# Reading a minibinder's interface with a bacterial reductase

The starting design is a 90-residue minibinder that lays five strands and a loop against NADPH-dependent 7-cyano-7-deazaguanine reductase from Aeromonas salmonicida.

Target sequence: MSKQEKYAGASALQGLSLGQQSAYISQYSPALLQPVPRSLNRDDLGLTGELPFQGCDVWTLYELSWLNARGKPMVAVGEVSVPAVSANLIESKSFKLYLNSFNQTRCDSLEAVQAMLVKDLSACAGSEVSVTLFPLAQAPHHIAALPGECIDEQDIEVDCYEFDANLLQGAAGNDEVEETLHSHLLKSNCLVTSQPDWGSVVIHYRGPRLDREKLLRYLISFRQHNEFHEQCIERIFTDLKLLCHPSQLTVYARYTRRGGLDINPFRSDWELPPTNLRLIRQ

Starting binder: MVKYRVEVFFYDKEDKRQKVVFYLYVSERASLETRKRKLLKKIKRNTREFDQLQKLSLRNVRLFYIKKHNTWLAEIRRGKLIVNAYLKPQ

Computed backbone of the complex, before any changes:
């Protein structure tokens, strides 16, 4: 049974609009939110109970709007942080539909909208979610670069585009380092829509030096892999931890925007998430 | 009983990465607490020359089973000391 067939048959996903036309609902409707149990992928990885990482999924909301008490449209940019320990992740298409339901809804203030988002998203995730809304004049205005050294310029021949954790066999070298590496070549497919999910990934670690060619081949092998963004990053974390034995590991991705949202999963066994940033492809 | 090959990694006082290998027998039905207790005892017995590891306690131990890799991962932290152990069935 393929992973896509497993998820398509799961009762937790039967309410999703897979392949269906969705009506535009512009009046406040929190019932549009669809939770996805994190256990679906974590059971596949064998992660039960305590997790070997901590972290969050940070969403940036670019298309948030409502009506003020006098009916004038208002807009804002938002940041939403969902703890990695939440029972559910928030399905991204349903999140967009839920946000659209504010578009013709009268709300008393930006603070009232923020409170509604905290309540509804926390109920969906099964954990307390943090929300920060910015009026446009106060929103972050700059494009940043990822930290560390980019590994994408290696002159390698690649013929494997199907996920294979064994590409990391032997990637741990003999010398001890602490370094930050990044790649812009992470691409997989959305489990729900089968559309490409383009991302950049940061690996910050202390341990035996990683063979950068093997690491890049491993990251490229995701190109035809179907998985939720959050689960993809947990898989990368788990594979690196178990095959390369770093003493400290962070895996952090920044995905391109879809439907006015981007998602940025952060998983680490030693550090807290950084301040949110925006890359040129977001 | 299952026989595990255990690889333990840590940084010594000179900040050099050390590797210690030993075998551990644990019942398949053993509780998480029993697994932690047996592991920590064996780590201490196999690292007697490293005083900093002798002060570790059960509250320092987190133990995870990673089914995809058929491996138990232990993370043991006390102050600046970080000890990782990988338990793979034989």
């Amino acid at each position: 049974m393929s992973k896509q067939e497993k998820y398509a048959g799961a009762s937790a996903l039967q309410g999703l609009s897979l392949g269906q036309q969705s009506a535009y609902i512009s009046q406040y409707s929190p019932a549009l939110l669809q939770p996805v149990p994190r256990s679906l992928n974590r059971d596949d990885l064998g992660l039960t109970g305590e997790l070997p990482f901590q972290g969050c999924d940070v969403w940036t909301l670019y298309e948030l709007s409502w009506l003020n008490a006098r009916g004038k449209p208002m807009v804002a940019v938002g940041e939403v942080s969902v703890p990695a320990v939440s029972a559910n992740l928030i399905e991204s298409k349903s999140f967009k539909l839920y946000l659209n339901s504010f578009n013709q809804t009268r709300c008393d203030s930006l603070e009232a909208v923020q409170a509604m988002l905290v309540k509804d998203l926390s109920a969906c995730a099964g954990s307390e979610v943090s929300v920060t809304l910015f009026p446009l004049a106060q929103a972050p205005h700059h494009i940043a670069a990822l930290p560390g050294e980019c590994i994408d310029e290696q002159d390698i021949e690649v013929d494997c585009y199907e996920f294979d954790a064994n590409l990391l066999q032997g990637a741990a070298g003999n010398d001890e380092v602490e370094e930050t590496l990044h790649s812009h070549l992470l691409k997989s497919n959305c489990l729900v829509t089968s559309q490409p999910d383009w991302g950049s990934v940061v690996i910050h670690y202390r341990g035996p030096r990683l063979d950068r060619e093997k690491l890049l081949r491993y990251l490229i092998s995701f190109r035809q892999h179907n998985e939720f963004h959050e689960q993809c990053i947990e898989r990368i974390f788990t594979d690196l931890k178990l095959l390369c034995h770093p003493s400290q590991l962070t895996v952090y991705a920044r995905y391109t925007r879809r439907g006015g949202l981007d998602i940025n999963p952060f998983r680490s066994d030693w550090e807290l998430p950084p301040t949110n940033l925006r890359l040129i492809r977001q | 009983m299952v026989k595990y090959r255990v690889e333990v990694f840590f940084y010594d006082k000179e900040d050099k990465r050390q590797k210690v290998v030993f075998y551990l027998y644990v019942s398949e039905r053993a509780s998480l607490e029993t697994r932690k207790r047996k592991l920590l005892k064996k780590i201490k017995r196999n690292t007697r020359e490293f005083d900093q590891l002798q002060k570790l306690s059960l509250r320092n131990v987190r133990l995870f089973y990673i089914k995809k890799h058929n491996t138990w991962l232990a993370e043991i932290r006390r102050g600046k000391l970080i000890v990782n152990a990988y338990l793979k069935p034989q």

Binder strands 1 and 2 meet target strand residues Glu176, Arg206 and Ser247. Strand 3 covers the target loop at Glu50 to Pro52, while strands 3 to 5 and the binder loop at positions 67 to 69 gather around the target helix bearing Lys241 and Leu242.

All structures and binding changes here come from a computer model that judges predicted interfaces, not from measurement. Each design is made from, and compared with, the best so far, called the incumbent.

## Facing the target's helix and strands

Design 1 combines p.Glu7Gln, p.Ile66Trp, p.Lys68Leu and p.Leu73Lys, and ranks far lower. In the incumbent, binder Ile66 and Leu73 rest on target Leu242 and Lys241, binder Lys68 lies against target Leu45, and binder Glu7 grazes target His245. The variant cannot be placed reliably. Tryptophan may crowd the helix, or the new lysine may repel target Lys241, but neither effect is isolated.

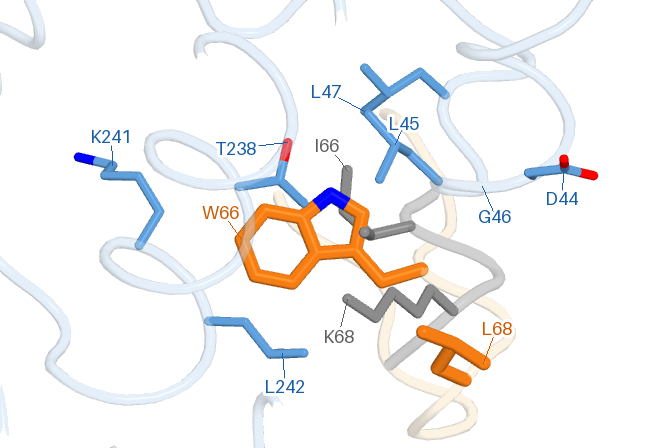
Mutations p.Ile66Trp and p.Lys68Leu near target Leu45, Lys241 and Leu242, with old side chains gray, new ones orange and target residues blue. These views use one predicted model apiece and draw its polar contacts as dashes; the text counts only contacts that most of the models share.

With p.Tyr11Arg on strand 1, computed binding falls steeply in design 2. The tyrosine hydrogen-bonds to target Glu176 and lies against target Arg206 and Ser247; with arginine, no dependable arrangement emerges. Arginine could in principle pair with the glutamate, but losing the ring and adding positive charge beside target Arg206 probably costs more.

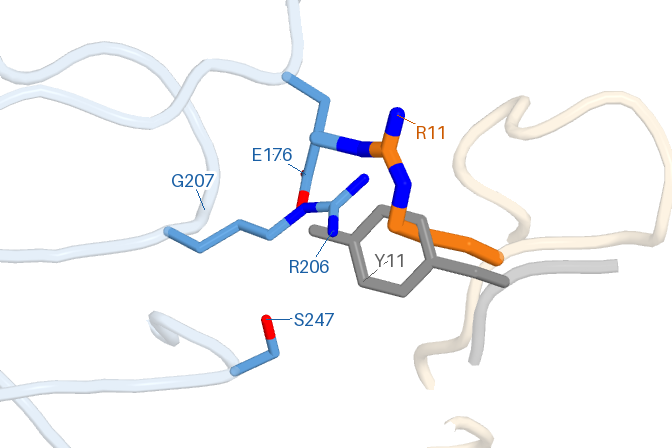
Mutation p.Tyr11Arg with target Glu176, Arg206 and Ser247.

Design 3 carries p.Ile66Leu on strand 3, which is predicted to be very damaging. Leucine still touches target Leu242 and adds target Thr238. Elsewhere, binder Lys68 gains a hydrogen bond to the backbone of target Asp44, and binder Arg77 a salt bridge to target Asp269. However, binder Lys67 leaves target Gly46, and binder His69 loses its hydrogen bond and packing with target Asp239. Moving one side-chain branch apparently unsettles the adjoining loop.

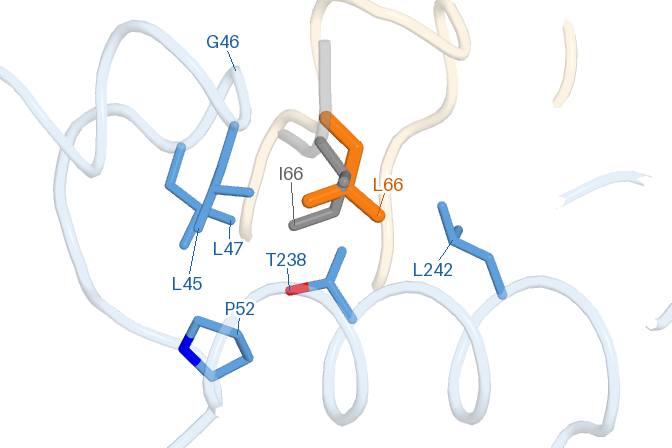
Mutation p.Ile66Leu among target Gly46, Leu47, Thr238 and Leu242.

Design 4 pairs p.Arg17Ser with p.Arg77Asn and ranks much lower. Both arginines reach target backbone: binder Arg17, on strand 2, hydrogen-bonds to target His245 while lying along target Glu176 and Pro208, and binder Arg77, on strand 4, bonds to target Asp269. The shorter replacements may not span those gaps, though the model offers no trustworthy complex to check.

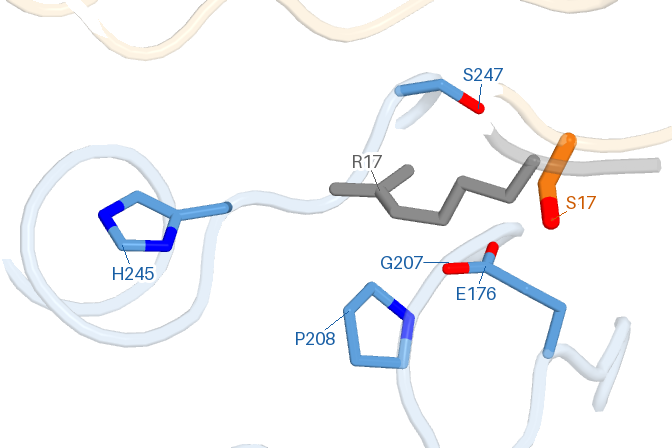
Mutation p.Arg17Ser beside target Glu176, Pro208 and His245.

Computed binding goes down in design 5, with p.Arg48Ser and p.Ile82Glu. Binder loop position 48 has no lasting target contact either way. On strand 5, glutamate keeps isoleucine's packing against target Gln248 and adds a hydrogen bond to it. These contacts do not explain the decline.

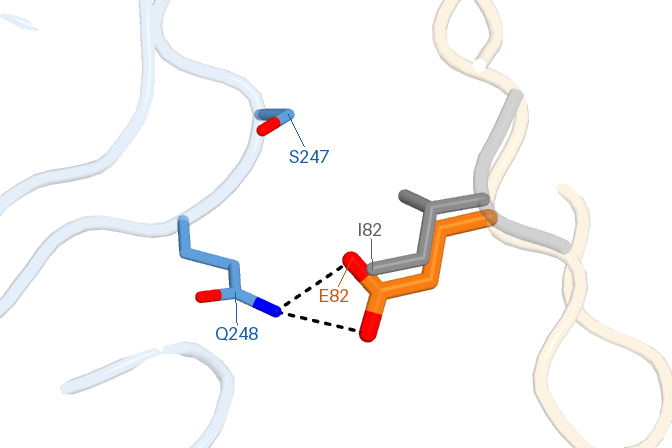
Mutation p.Ile82Glu next to target Ser247 and Gln248.

In design 6, p.Leu73Phe is predicted to be tolerated, without displacing the incumbent. The ring on strand 4 leans on target Lys241 as leucine does, although binder Lys67 slips off target Gly46. Either hydrophobic side chain seems able to cover the target lysine's carbon chain.

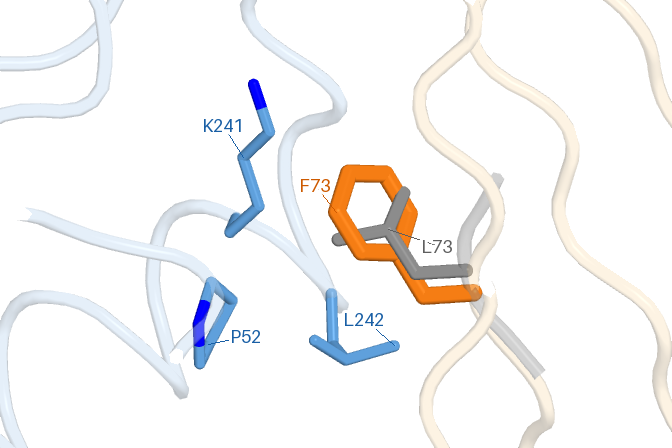
Mutation p.Leu73Phe with target Pro52, Lys241 and Leu242.

Design 7 brings together p.Tyr11Leu, p.His69Arg, p.Arg77Lys and p.Tyr86Arg, and ranks far below the incumbent. The original residues hydrogen-bond, respectively, to target Glu176, Asp239, and the backbones of Asp269 and Lys241. Binder His69 and Tyr86 also cover target Leu242. The variant finds no convincing placement, plausibly because several anchors change at once.

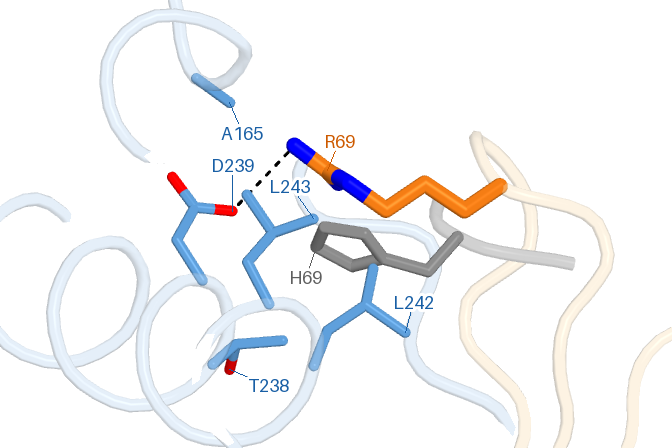
Mutation p.His69Arg facing target Asp239, Leu242 and Leu243.

## The contact loop and the rim

Design 8, with p.Arg62Glu, p.Lys67Leu, p.Lys68Ile and p.Tyr86Phe, shows a large drop in computed binding. Its position on the target is uncertain, so the old contacts are the only guide. Glutamate would turn a salt bridge with target Glu50 into repulsion, and phenylalanine lacks the hydroxyl for bonding to the backbone of target Lys241. Replacing the lysines that touch target Gly46 and Leu45 may also matter.

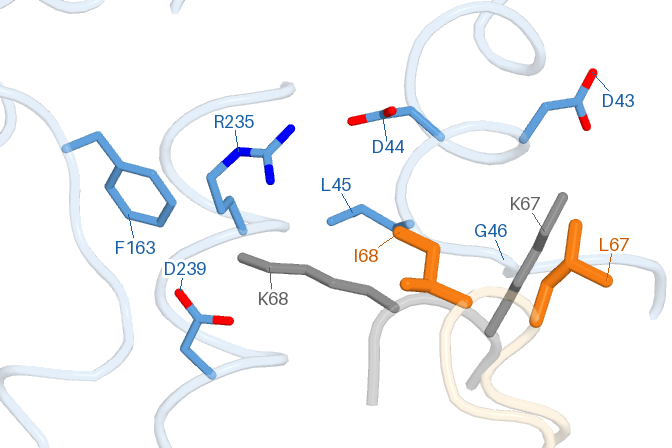
Mutations p.Lys68Ile and p.Lys67Leu, with the variant laid onto the earlier design's pose, near target Leu45, Gly46 and Arg235.

Design 9 makes p.Glu7Ile on strand 1 and ranks about level, so the starting design remains the incumbent. Glutamate only brushes target His245, and isoleucine makes no consistent contact, suggesting that this position contributes little.

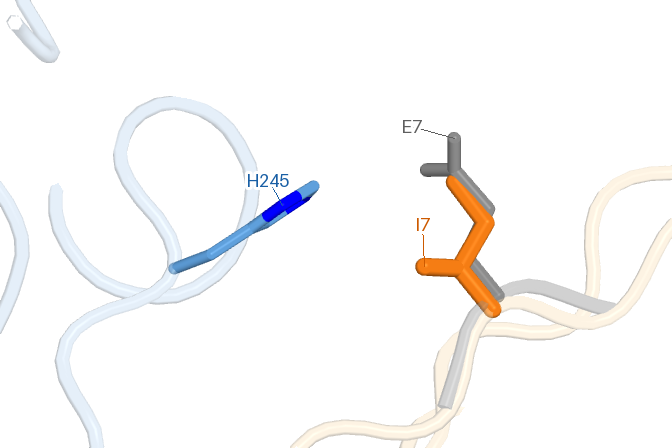
Mutation p.Glu7Ile near target His245.

The mutation in design 10, p.Lys68Glu, is predicted to be advantageous. Both side chains lie against target Leu45, but lysine puts positive charge near target Arg235, whereas glutamate forms a salt bridge with it. Exchanging repulsion for attraction apparently outweighs the new closeness to negatively charged target Asp239. This design becomes the incumbent.

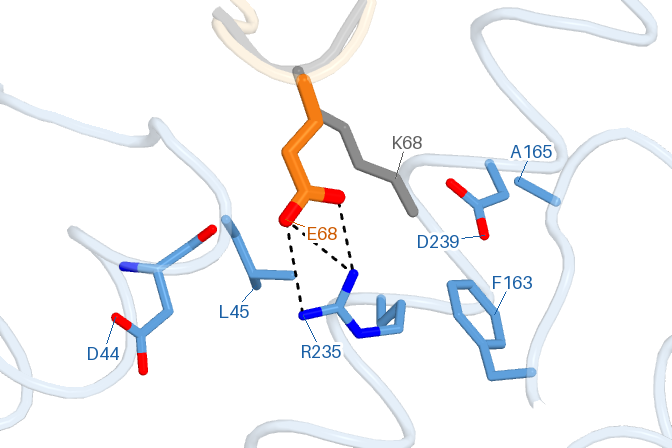
Mutation p.Lys68Glu among target Leu45, Arg235 and Asp239.

Design 11 applies p.Tyr23Asp, p.Arg29Lys, p.Phe50Tyr and p.Glu68Asn, and computed binding goes up. Only binder position 68 touches the target consistently. Asparagine gives up the salt bridge, keeps the packing on target Leu45, and hydrogen-bonds to the backbones of target Asp44 and Leu45. A neutral amide may suit a spot flanked by opposite charges, although the other three mutations could contribute. All four carry forward.

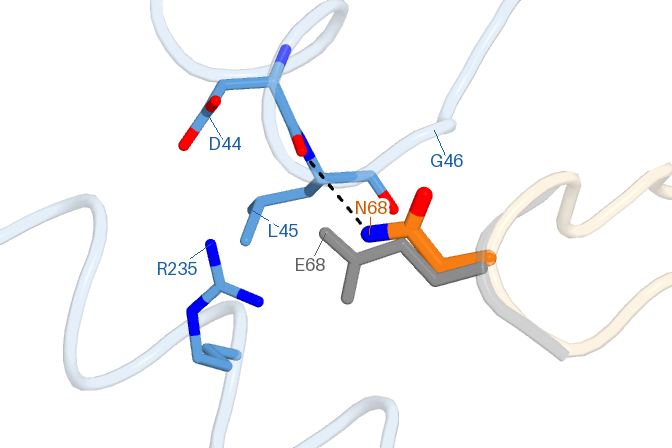
Mutation p.Glu68Asn with target Asp44, Leu45 and Arg235.

## Across the sheet to the helix

Design 12 contains p.Asp15Val, p.Leu63Phe, p.Ile66Asn and p.Tyr86Gln, a set predicted to be severely damaging. Binder Leu63 has no regular target partner, but binder Asp15 pairs with target Arg206, binder Ile66 now touches target Leu47 and Leu242, and binder Tyr86 covers target Leu242 and His245. No credible complex results, perhaps because a salt bridge disappears while two packing residues become amides.

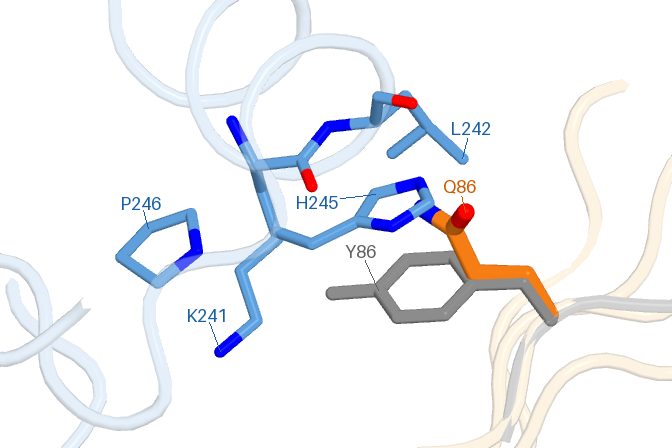
Mutation p.Tyr86Gln, with the variant superimposed on the earlier design's pose, beside target Lys241, Leu242 and His245.

Computed binding holds about steady with p.Arg77His in design 13, which is not retained. Histidine scarcely reaches target Asp269 and loses arginine's hydrogen bond to that backbone. Meanwhile binder Glu75 gains a salt bridge to target Lys241, which may compensate.

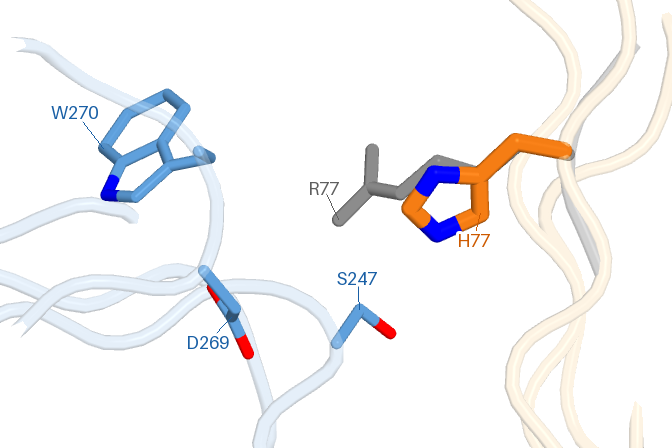
Mutation p.Arg77His near target Ser247, Asp269 and Trp270.

Design 14 introduces p.Phe9Tyr, p.Arg17Met, p.Phe64Gln and p.Tyr65Met, and ranks far lower. In the incumbent, binder Phe9 and Arg17 engage target His245, binder Phe64 covers target Glu50 to Pro52, and binder Tyr65 skims target Gly46. The variant sits differently: its Tyr9 meets target Leu191 and Val192, its Met17 meets target Gln34, Val36, Glu91 and Val192, and its Gln64 and Met65 touch little or nothing. These new contacts probably reflect a loss of fit at the original site.

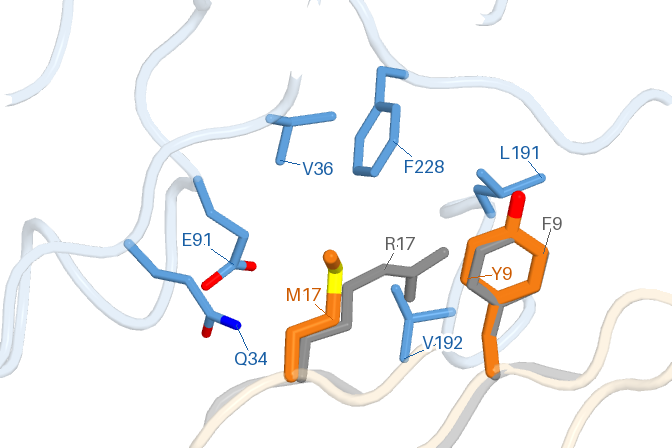
Mutations p.Arg17Met and p.Phe9Tyr, with the old binder laid onto the new pose, near target Gln34, Val36, Glu91, Leu191 and Val192.

Design 15 joins p.His69Tyr with p.Glu75Asp and ranks higher. Like histidine, tyrosine hydrogen-bonds to target Asp239 and covers target Leu242 and Leu243. On strand 4, the shorter aspartate only grazes target Asp269, where glutamate brings like charges close. Binder Arg77 gains a salt bridge to that target residue, while binder Asn68 loses its packing on target Leu45. Eased repulsion is a plausible cause, but neither mutation is tested alone. Both are kept.

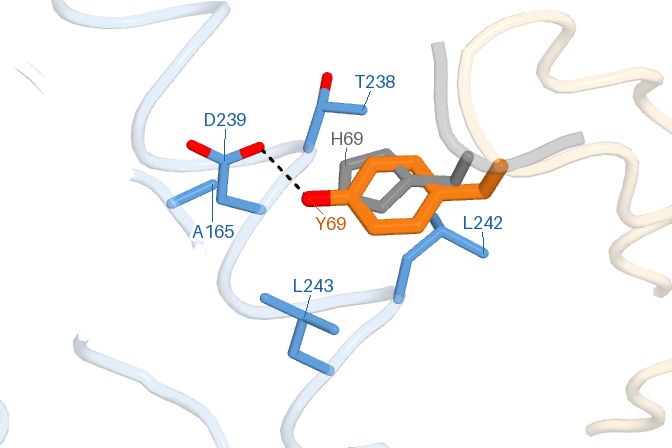
Mutation p.His69Tyr against target Asp239, Leu242 and Leu243.

## The whole interface

Design 15 is the best overall and ranks far above the start, with a confidently predicted interface. Relative to the start, it carries p.Tyr23Asp, p.Arg29Lys, p.Phe50Tyr, p.Lys68Asn, p.His69Tyr and p.Glu75Asp.

Final binder: MVKYRVEVFFYDKEDKRQKVVFDLYVSEKASLETRKRKLLKKIKRNTREYDQLQKLSLRNVRLFYIKNYNTWLADIRRGKLIVNAYLKPQ

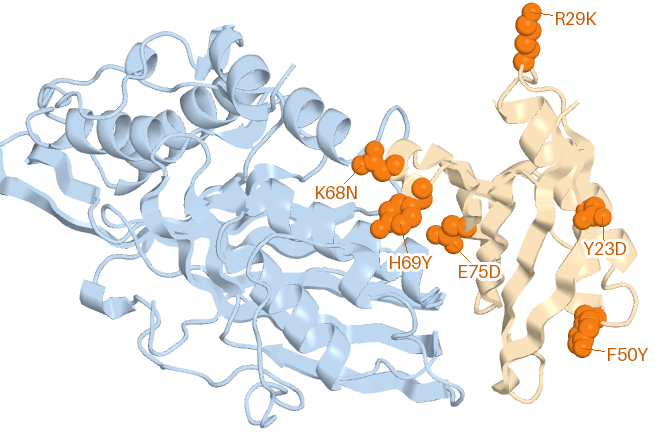
The final complex, with the target pale blue, the binder pale orange and side chains that differ from the start as orange spheres.

Around target Leu242, the predictions favor isoleucine at binder position 66 and rings that also hydrogen-bond at 69 and 86, with leucine or phenylalanine at 73 against target Lys241. At binder position 68 they favor glutamate over lysine beside target Arg235, and possibly a backbone-bonding asparagine over both.

On the target's strands, they favor binder Tyr11 against target Glu176 and Arg206. The best design also keeps binder Asp15 and Arg62 opposite complementary charges, Arg17 reaching target Glu176 and His245, and binder Phe9 and Phe64 as aromatic cover, though these positions are only ever mutated in groups. Binder positions 7 and 77 appear more forgiving.

The predictions argue against arginine at binder position 11 and even leucine at 66. They also disfavor placing like charges together or replacing several anchoring side chains at once.